The target was the SCP2 sterol-binding domain-containing protein from Nocardia jiangxiensis.

Target sequence: MHAAGEFPQLGEGRASGEGEFLRSAQARWDRPGHRRAVSFLSEQGAAAEQFRAEWALVFVADSLEPDALRNLAVDYEFHIDDSVARMRISDGRAEITTGTSEIPATAVLRSDAATVGAIAGGRLTVTDAVMHGRIRPEGDPEALQTLLTLLNTQVKSLVAQVGGPERSGTA

Starting minibinder: MLSEKKKEKLKKQFNRLLKKYGGFDEEDLKFADEIFDDAADFGEKNPKDIYYAFMAYFYIYLRR

The predicted pose of the binder on its target:
Amino acid sequence: MHAAGEFPQLGEGRASGEGEFLRSAQARWDRPGHRRAVSFLSEQGAAAEQFRAEWALVFVADSLEPDALRNLAVDYEFHIDDSVARMRISDGRAEITTGTSEIPATAVLRSDAATVGAIAGGRLTVTDAVMHGRIRPEGDPEALQTLLTLLNTQVKSLVAQVGGPERSGTA
Amino acid sequence: MLSEKKKEKLKKQFNRLLKKYGGFDEEDLKFADEIFDDAADFGEKNPKDIYYAFMAYFYIYLRR
């Protein structure tokens, strides 16, 4: 017997399109691999939290507009709990890889998976996380200002596209 | 809107993370690819909802 999970309910403003998608997805979940993936993505354990945090970083990096990146050639490191990911920006693209590198990063952001999750969920802004010490920047000040501006702007845009006004307070 | 190139790039990263944190093998990953493709197809037909699909399947742990 599989552990059945229901998809989280989101705010009413998203119900028409998202509800149809979730119901369609649930209809397909009879397949064991689908159920396992959906179950893992919804778990509260540390591994699932790390997955969601790094996936959020990958998704945000991929969503950055080429025009905003056009003249940047810079390397950043993100330390999310015990995991390290690097973001390399060049040729109008941002790419995420795992692990450390012999080439020093221009700047580093340190945080935990819970902080990244709160930001991805729209409960905390990148700016506020820095102000409250939940993201700890280190390195070149101009590179940090550039990165934090890019991230703060893009995350706000993505959160607005997903949630709209009813987003806050959802558990 | 996702191009085919971006979609393939995101799928590779999604699968890498499923292996790393979820212990998924190649059979499991075939289903993850199907989920990703369905979400992308759904988002193309409903552009506003593409981020909901990603939030619902790929990165939402905040929607409990």
């Amino acid at each position: 017997m599989h552990a059945a999970g229901e998809f989280p309910q989101l705010g009413e403003g998203r119900a028409s399109g998202e509800g149809e998608f979730l119901r369609s997805a649930q209809a397909r979940w009879d397949r064991p691999g689908h159920r396992r993936a959906v179950s893992f993505l919804s778990e509260q354990g540390a591994a699932a939290e790390q997955f969601r945090a790094e996936w959020a970083l990958v998704f945000v990096a991929d969503s950055l507009e080429p025009d905003a990146l056009r003249n940047l050639a810079v390397d950043y490191e993100f330390h999310i709990d015990d995991s390290v990911a690097r973001m390399r920006i060049s040729d109008g693209r941002a790419e995420i890889t795992t692990g450390t590198s012999e080439i020093p990063a221009t700047a580093v952001l340190r945080s935990d998976a819970a902080t990244v999750g709160a930001i991805a969920g729209g409960r905390l802004t990148v700016t506020d996380a820095v102000m409250h010490g939940r993201i700890r920047p280190e390195g070149d000040p101009e590179a940090l200002q550039t990165l934090l501006t890019l991230l703060n702007t893009q995350v706000k845009s993505l959160v607005a596209q997903v949630g709209g006004p009813e987003r806050s307070g959802t558990a | 809107m996702l191009s085919e190139k971006k979609k393939e790039k995101l799928k590779k990263q999604f699968n890498r993370l499923l292996k790393k944190y979820g212990g998924f093998d190649e059979e499991d990953l075939k289903f993850a690819d199907e989920i990703f493709d369905d979400a992308a197809d759904f988002g193309e037909k409903n552009p506003k909802d593409i981020y909901y699909a990603f939030m619902a399947y790929f990165y939402i742990y905040l929607r409990r």

All structures and outcomes here were predicted by computation, and none was tested experimentally.

## Variant 1

For p.Lys6Arg/p.Lys9Pro/p.Ala53Gln, predicted binding was on par with the starting design's. In helix 1, Arg6 formed a salt bridge to target Asp62, perhaps replacing the one lost with Lys9. In helix 3, Gln53 gave up alanine's contact with target Phe21, and the pose shifted.

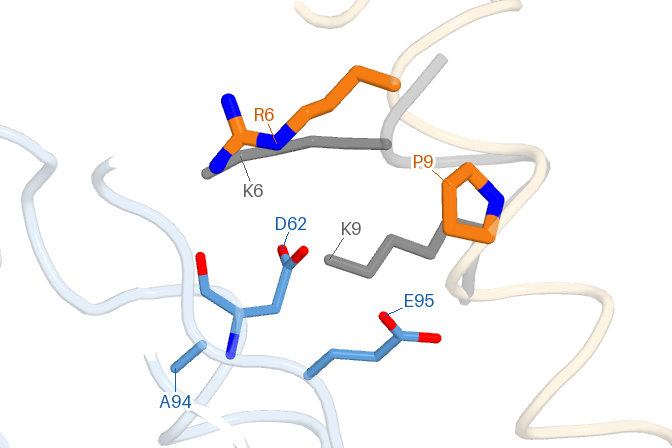
p.Lys6Arg/p.Lys9Pro with target Asp62, Ala94 and Glu95, showing old side chains in gray, new ones in orange and target residues in blue. Throughout, dashed lines are the polar contacts of just the one model drawn; some don't hold up in repeat predictions, and the text doesn't count them.

## Variant 2

The modelled affinity of p.Tyr21Ile/p.Tyr52Phe was far lower than that of the current lead, still the starting design. Tyr21 in helix 1 had hydrogen-bonded to target Glu54 and Ser83. Isoleucine, lacking a hydroxyl, made only nonpolar contacts, which may explain the drop. However, Phe52 in helix 3 also lost tyrosine's contact with target Glu18.

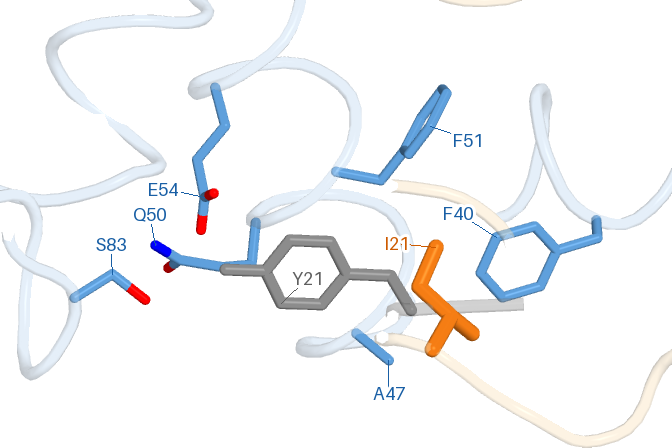
p.Tyr21Ile with target Phe40, Ala47, Gln50, Phe51, Glu54 and Ser83.

## Variant 3

Introducing p.Lys6Arg/p.Phe24Ile/p.Arg63Glu left predicted affinity about the same. Arg6 again paired with target Asp62. Loop residue Phe24 had covered target Arg36, Ala37 and Phe40, whereas the smaller isoleucine reached only Ala37. Near the binder's C-terminus, Glu63 lost arginine's contact with target Pro8. The starting design stayed.

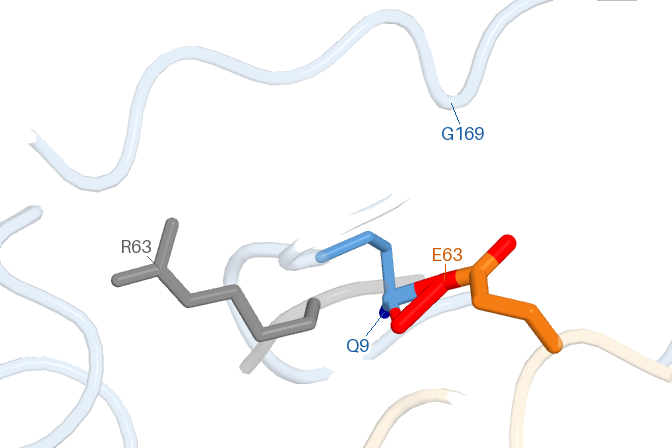
p.Arg63Glu with target Gln9 and Gly169, the old binder overlaid on the new pose.

## Variant 4

For p.Asp49Pro/p.Tyr57Ile/p.Tyr59Phe, expected binding was stronger than the current lead's. In helix 3, Ile57 left target Phe21 for Phe7, Leu10 and Leu22. Phe59 met target Ala56, Phe59 and Ala120, where tyrosine had made no stable contact. Shedding hydroxyls plausibly suited these nonpolar surfaces, while loop position 49 remained peripheral. All three replacements were carried forward.

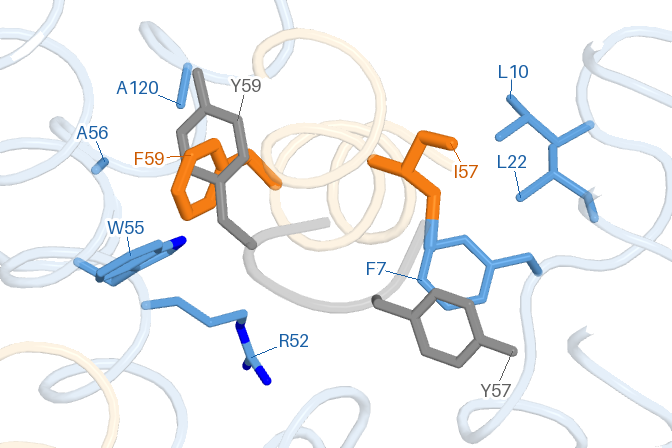
p.Tyr57Ile/p.Tyr59Phe with target Phe7, Leu10, Leu22, Arg52, Trp55, Ala56 and Ala120.

## Variant 5

The computed affinity of p.Phe42Tyr/p.Met55Gln/p.Leu62Glu matched the current lead's. Tyr42 in helix 2 stayed against target Phe21 and hydrogen-bonded to the Gly17 backbone. In helix 3, polar Gln55 withdrew from target Trp55 and Phe59, and Glu62 from Arg52. Gains and losses may have cancelled, and the lead was unchanged.

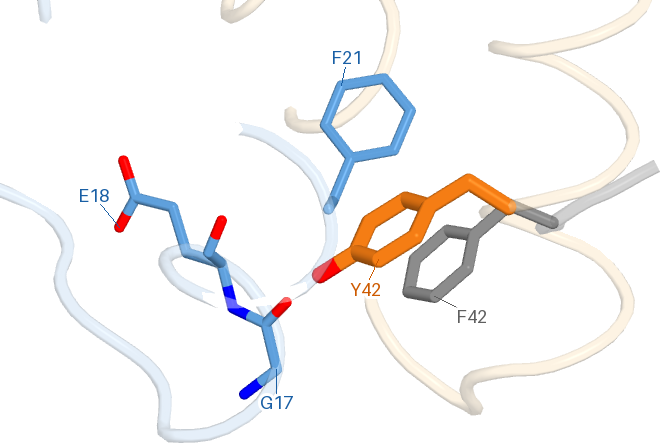
p.Phe42Tyr with target Gly17, Glu18 and Phe21.

## Variant 6

Introducing p.Leu10Ile/p.Leu17Pro/p.Glu34Leu sharply lowered predicted affinity. No reliable binding pose emerged. Both helix 1 leucines had rested on target Trp55, and Glu34 in helix 2 had hydrogen-bonded to target His34. Proline, which disrupts helical hydrogen bonding, was the likeliest cause, though it was not tested alone.

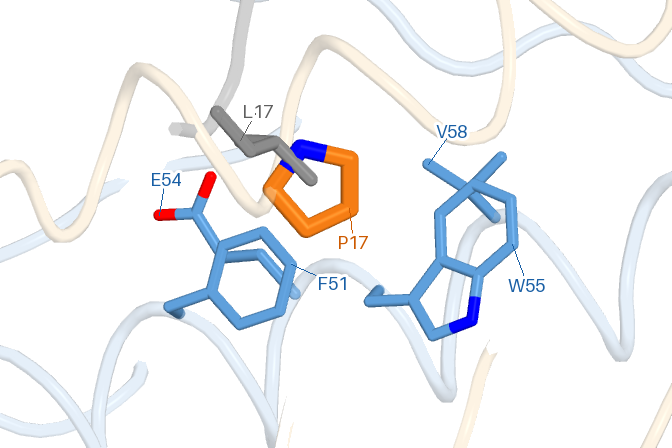
p.Leu17Pro with target Phe51, Glu54, Trp55 and Val58, the variant overlaid on the earlier pose.

## Variant 7

For p.Arg16Lys/p.Leu18Phe/p.Phe31His, expected binding was weaker than the current lead's. In helix 1, Lys16 lost arginine's hydrogen bond to target Thr98. Phe18 added contacts with target Ala37 and Leu41, but binder Phe14 lost Leu41, suggesting crowding. His31 in helix 2 kept phenylalanine's partners, target Gly33 and His34.

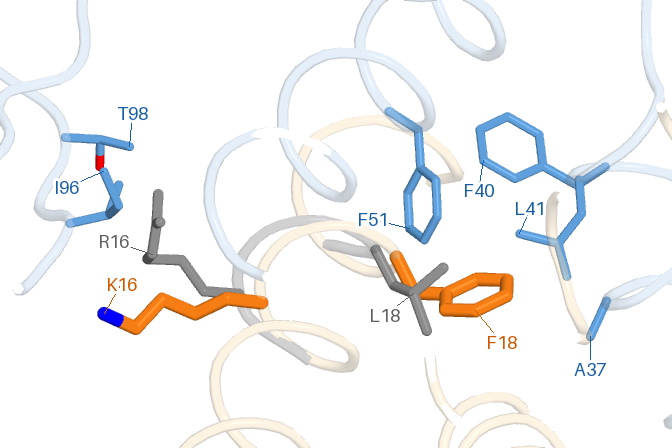
p.Arg16Lys/p.Leu18Phe with target Ala37, Phe40, Leu41, Phe51, Ile96 and Thr98.

## Variant 8

The modelled affinity of p.Ala39Val/p.Pro49Arg/p.Tyr61Arg was higher than the current lead's. In helix 2, the larger Val39 reached target Trp29, as did Ile57, possibly improving nonpolar packing. Arg49 only grazed target Glu18, while Arg61 in helix 3 kept target Pro8 but lost Ser42. Binder Arg16 also gained a salt bridge to target Glu54. This became the lead.

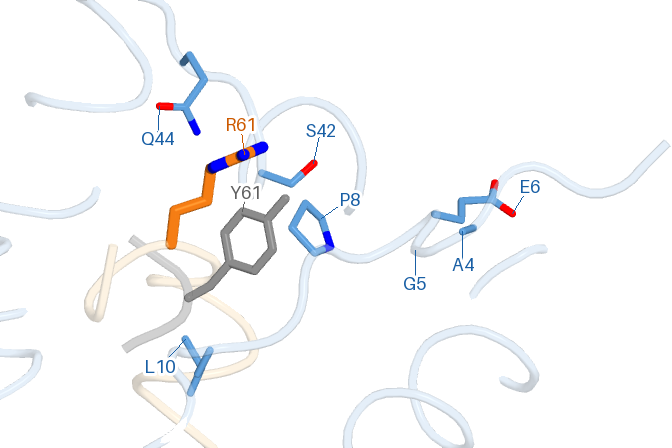
p.Tyr61Arg with target residues including Glu6, Pro8, Leu10, Ser42 and Gln44.

## Variant 9

Introducing p.Phe24Glu/p.Tyr52Phe/p.Ile57Leu lowered predicted affinity. Glu24 lost all of phenylalanine's contacts, probably because a charge suited target Ala37 and Phe40 poorly. Phe52 lost target Leu10, and Leu57 lost target Leu22. The pose also shifted, breaking binder Arg16's polar contacts, so no single cause stood out.

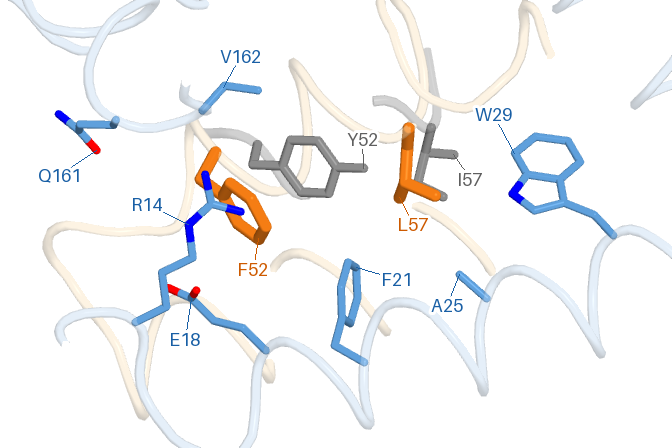
p.Tyr52Phe/p.Ile57Leu with target residues including Glu18, Phe21, Trp29 and Val162.

## Variant 10

For p.Asp28Gln/p.Phe59Ile/p.Arg61Thr, expected binding was level with the current lead's. Neutral Gln28 in helix 2 gave up a salt bridge to target Arg36. Ile59 traded the target patch around Ala56 and Ala120 for Phe7, and Thr61 left target Pro8. The contacts did not explain this tolerance, and the lead stayed.

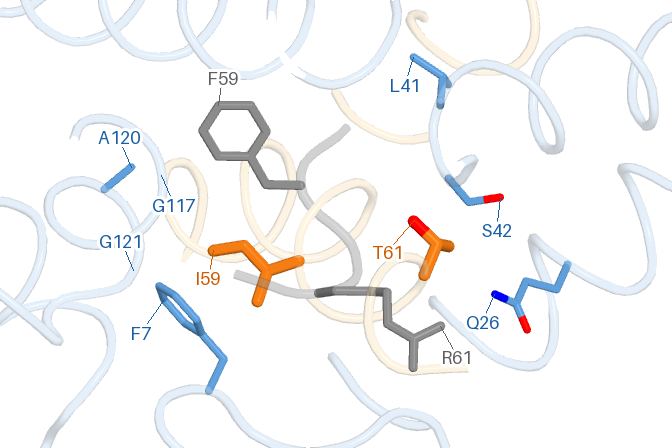
p.Phe59Ile/p.Arg61Thr with target residues including Phe7, Gln26, Leu41 and Ala120.

## Variant 11

The computed affinity of p.Phe58Leu/p.Arg61Tyr exceeded the current lead's. In helix 3, Leu58 largely released target Leu41 and Trp55, and the restored Tyr61 lay against target Leu22 instead of Pro8. Binder Phe59 moved onto target Phe51 and Trp55, and binder Phe54 gained a backbone hydrogen bond to Trp55. The smaller leucine may have made room for this repacking. Both replacements were kept.

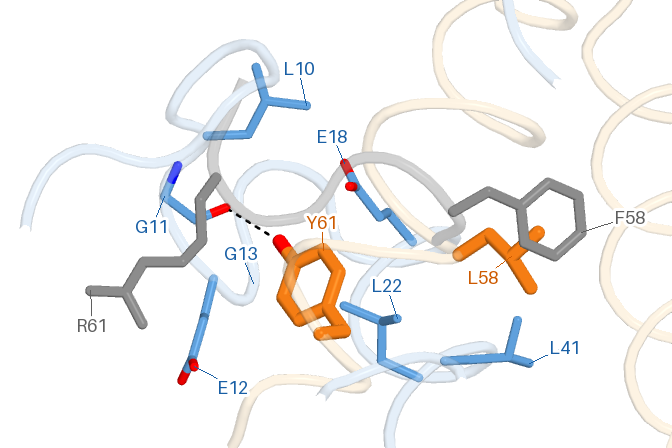
p.Phe58Leu/p.Arg61Tyr with target residues including Leu10, Glu18, Leu22 and Leu41, the old binder overlaid on the new pose.

## Variant 12

Introducing p.Phe31Met/p.Arg49Pro greatly lowered predicted affinity. Met31 still covered target Gly33 and His34. In the current lead, however, Arg49 formed a salt bridge to target Glu18, which proline could not supply, touching Gln161 instead. Binder Phe54 also lost its backbone hydrogen bond.

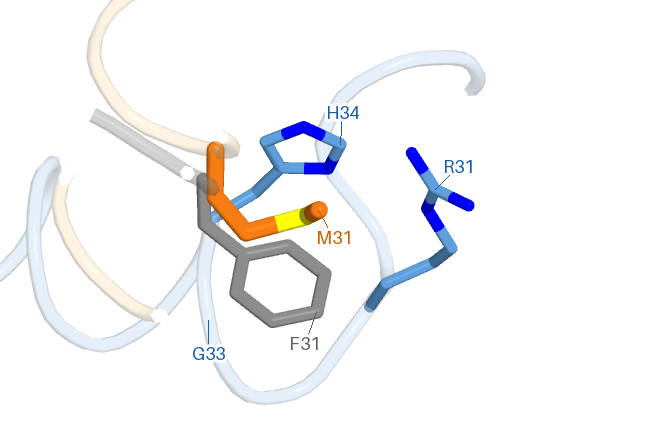
p.Phe31Met with target Arg31, Gly33 and His34.

## Variant 13

For p.Phe31Met/p.Phe42Tyr/p.Arg49Pro, expected binding was weaker than the current lead's. Met31 kept its position's contacts, and Tyr42 added target Gly17 to Glu18 and Phe21, perhaps softening the drop. Pro49 made no lasting contact, and both the Glu18 salt bridge and binder Phe54's hydrogen bond were again missing.

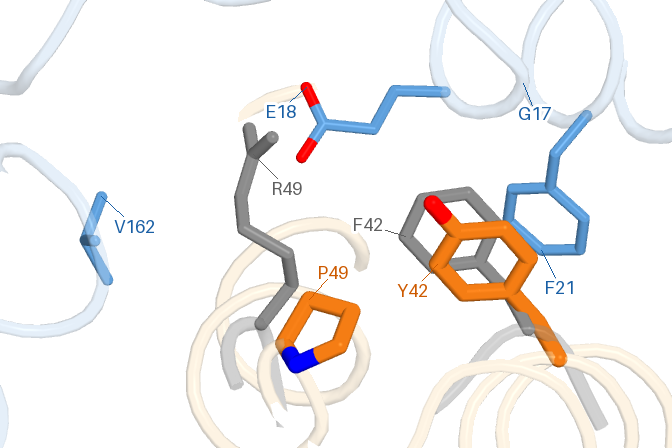
p.Phe42Tyr/p.Arg49Pro with target Gly17, Glu18, Phe21 and Val162.

## Variant 14

The modelled affinity of p.Phe31Met/p.Phe42Tyr was about the same as that of the current lead, which stayed. Both residues kept their predecessors' contacts, and Tyr42 added a hydrogen bond to target Glu18. Only Arg49 distinguished this variant from the previous one, tying that earlier drop to p.Arg49Pro.

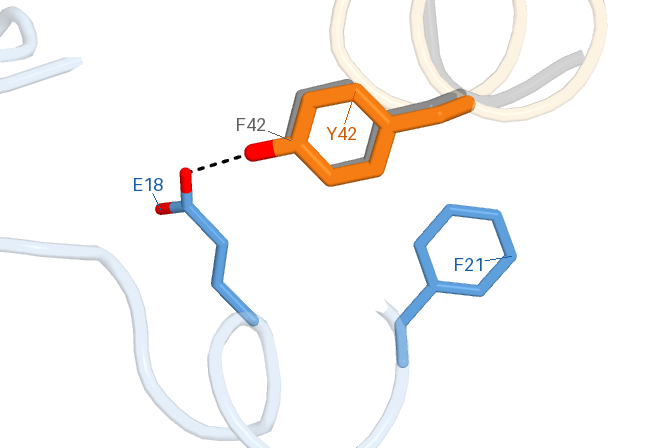
p.Phe42Tyr with target Glu18 and Phe21.

## Variant 15

Introducing p.Phe42Tyr/p.Arg49Pro lowered predicted affinity. Tyr42 touched only target Phe21, and the Glu18 salt bridge and binder Phe54's hydrogen bond disappeared once more. Proline had been acceptable when it replaced a peripheral aspartate, so its cost here probably came from removing a useful arginine.

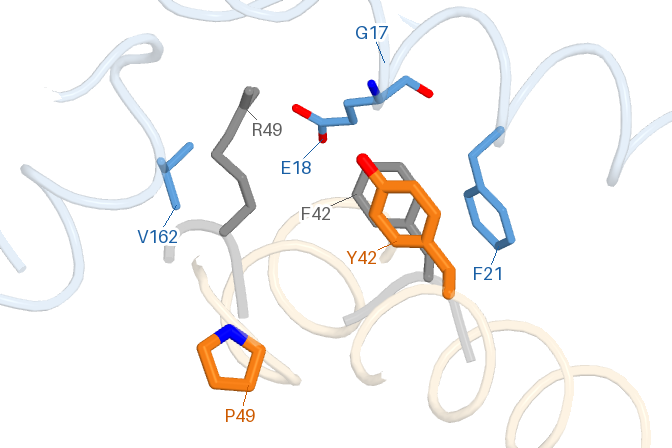
p.Phe42Tyr/p.Arg49Pro with target Gly17, Glu18, Phe21 and Val162.

## Variant 16

For p.Leu10Met/p.Phe31Gln/p.Ala32Tyr, expected binding was far weaker than the current lead's. Met10 kept leucine's contacts and added target Val58. In helix 2, Gln31 traded packing for a backbone hydrogen bond to target His34, and Tyr32 pressed against target Ala37. That added bulk may have driven the accompanying pose shift, in which binder Arg16 and Glu34 lost their bonds to target Glu54 and His34, respectively.

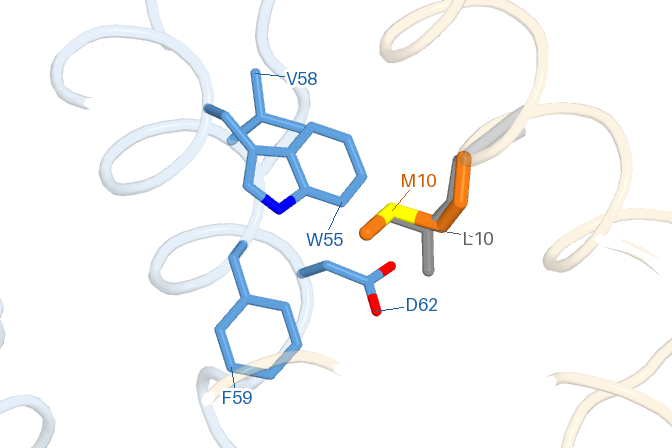
p.Leu10Met with target Trp55, Val58, Phe59 and Asp62.

## Variant 17

The computed affinity of p.Lys48Trp/p.Tyr52Lys was lower than the current lead's. Loop position 48 only brushed target Gln161 with either residue. Lys52 gained a salt bridge to target Glu18 and a hydrogen bond to the Val162 backbone, but lost tyrosine's contact with target Leu10. Binder Phe36 and Met55 also left target Trp55, suggesting that the new polar bonds did not repay the lost packing.

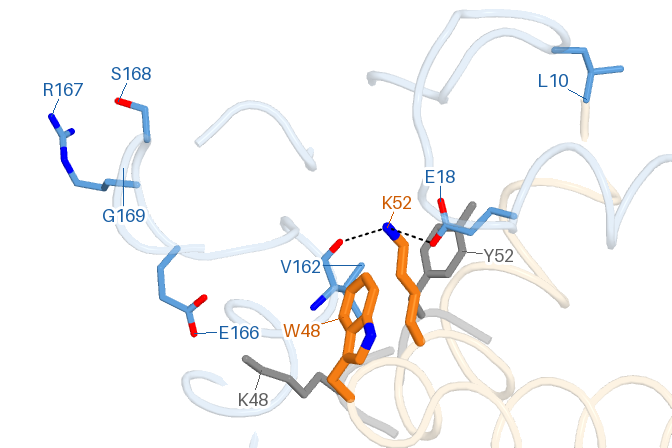
p.Lys48Trp/p.Tyr52Lys with target residues including Leu10, Glu18 and Val162.

## What the predictions favored

Variant 11 was the best overall, with a confidently modelled interface and predicted binding far stronger than the starting design's. It carried p.Ala39Val/p.Asp49Arg/p.Tyr57Ile/p.Phe58Leu/p.Tyr59Phe.

Final sequence: MLSEKKKEKLKKQFNRLLKKYGGFDEEDLKFADEIFDDVADFGEKNPKRIYYAFMAILFIYLRR

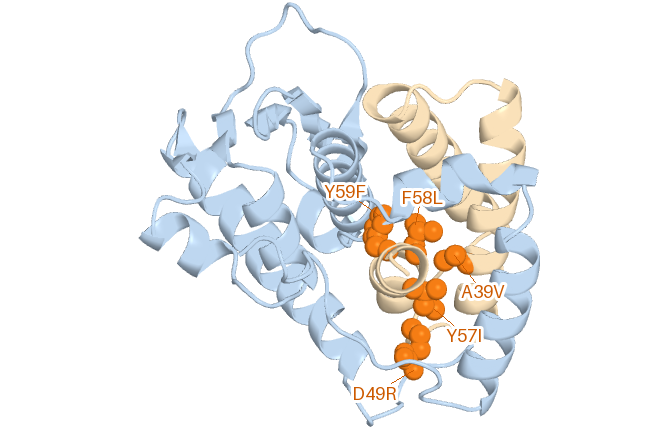
The final complex, with the target pale blue, the binder pale orange and side chains that differ from the start as orange spheres.

The predictions favored a nonpolar core around target Phe51, Trp55 and Phe59, supplied by binder Leu10, Phe14, Leu17, Phe54 and Phe59. Binder Val39 and Ile57 added hydrophobic cover at target Trp29 and Phe21, and leucine at 58 seemed to leave room for its neighbor.

Around that core, the best-supported preference was for arginine at binder position 49, paired with target Glu18. Binder Arg16, Tyr21 and Tyr52 also appeared worth keeping for their bonds to target Glu54, Ser83 and Glu18, although none was replaced alone. Binder positions 24 and 31 tolerated other hydrophobic residues, and 42 accepted either phenylalanine or tyrosine.

The predictions argued against giving up Arg49 and, less directly, against proline at binder position 17, a negative charge at 24, polar residues at 31 and extra bulk at 18 or 32.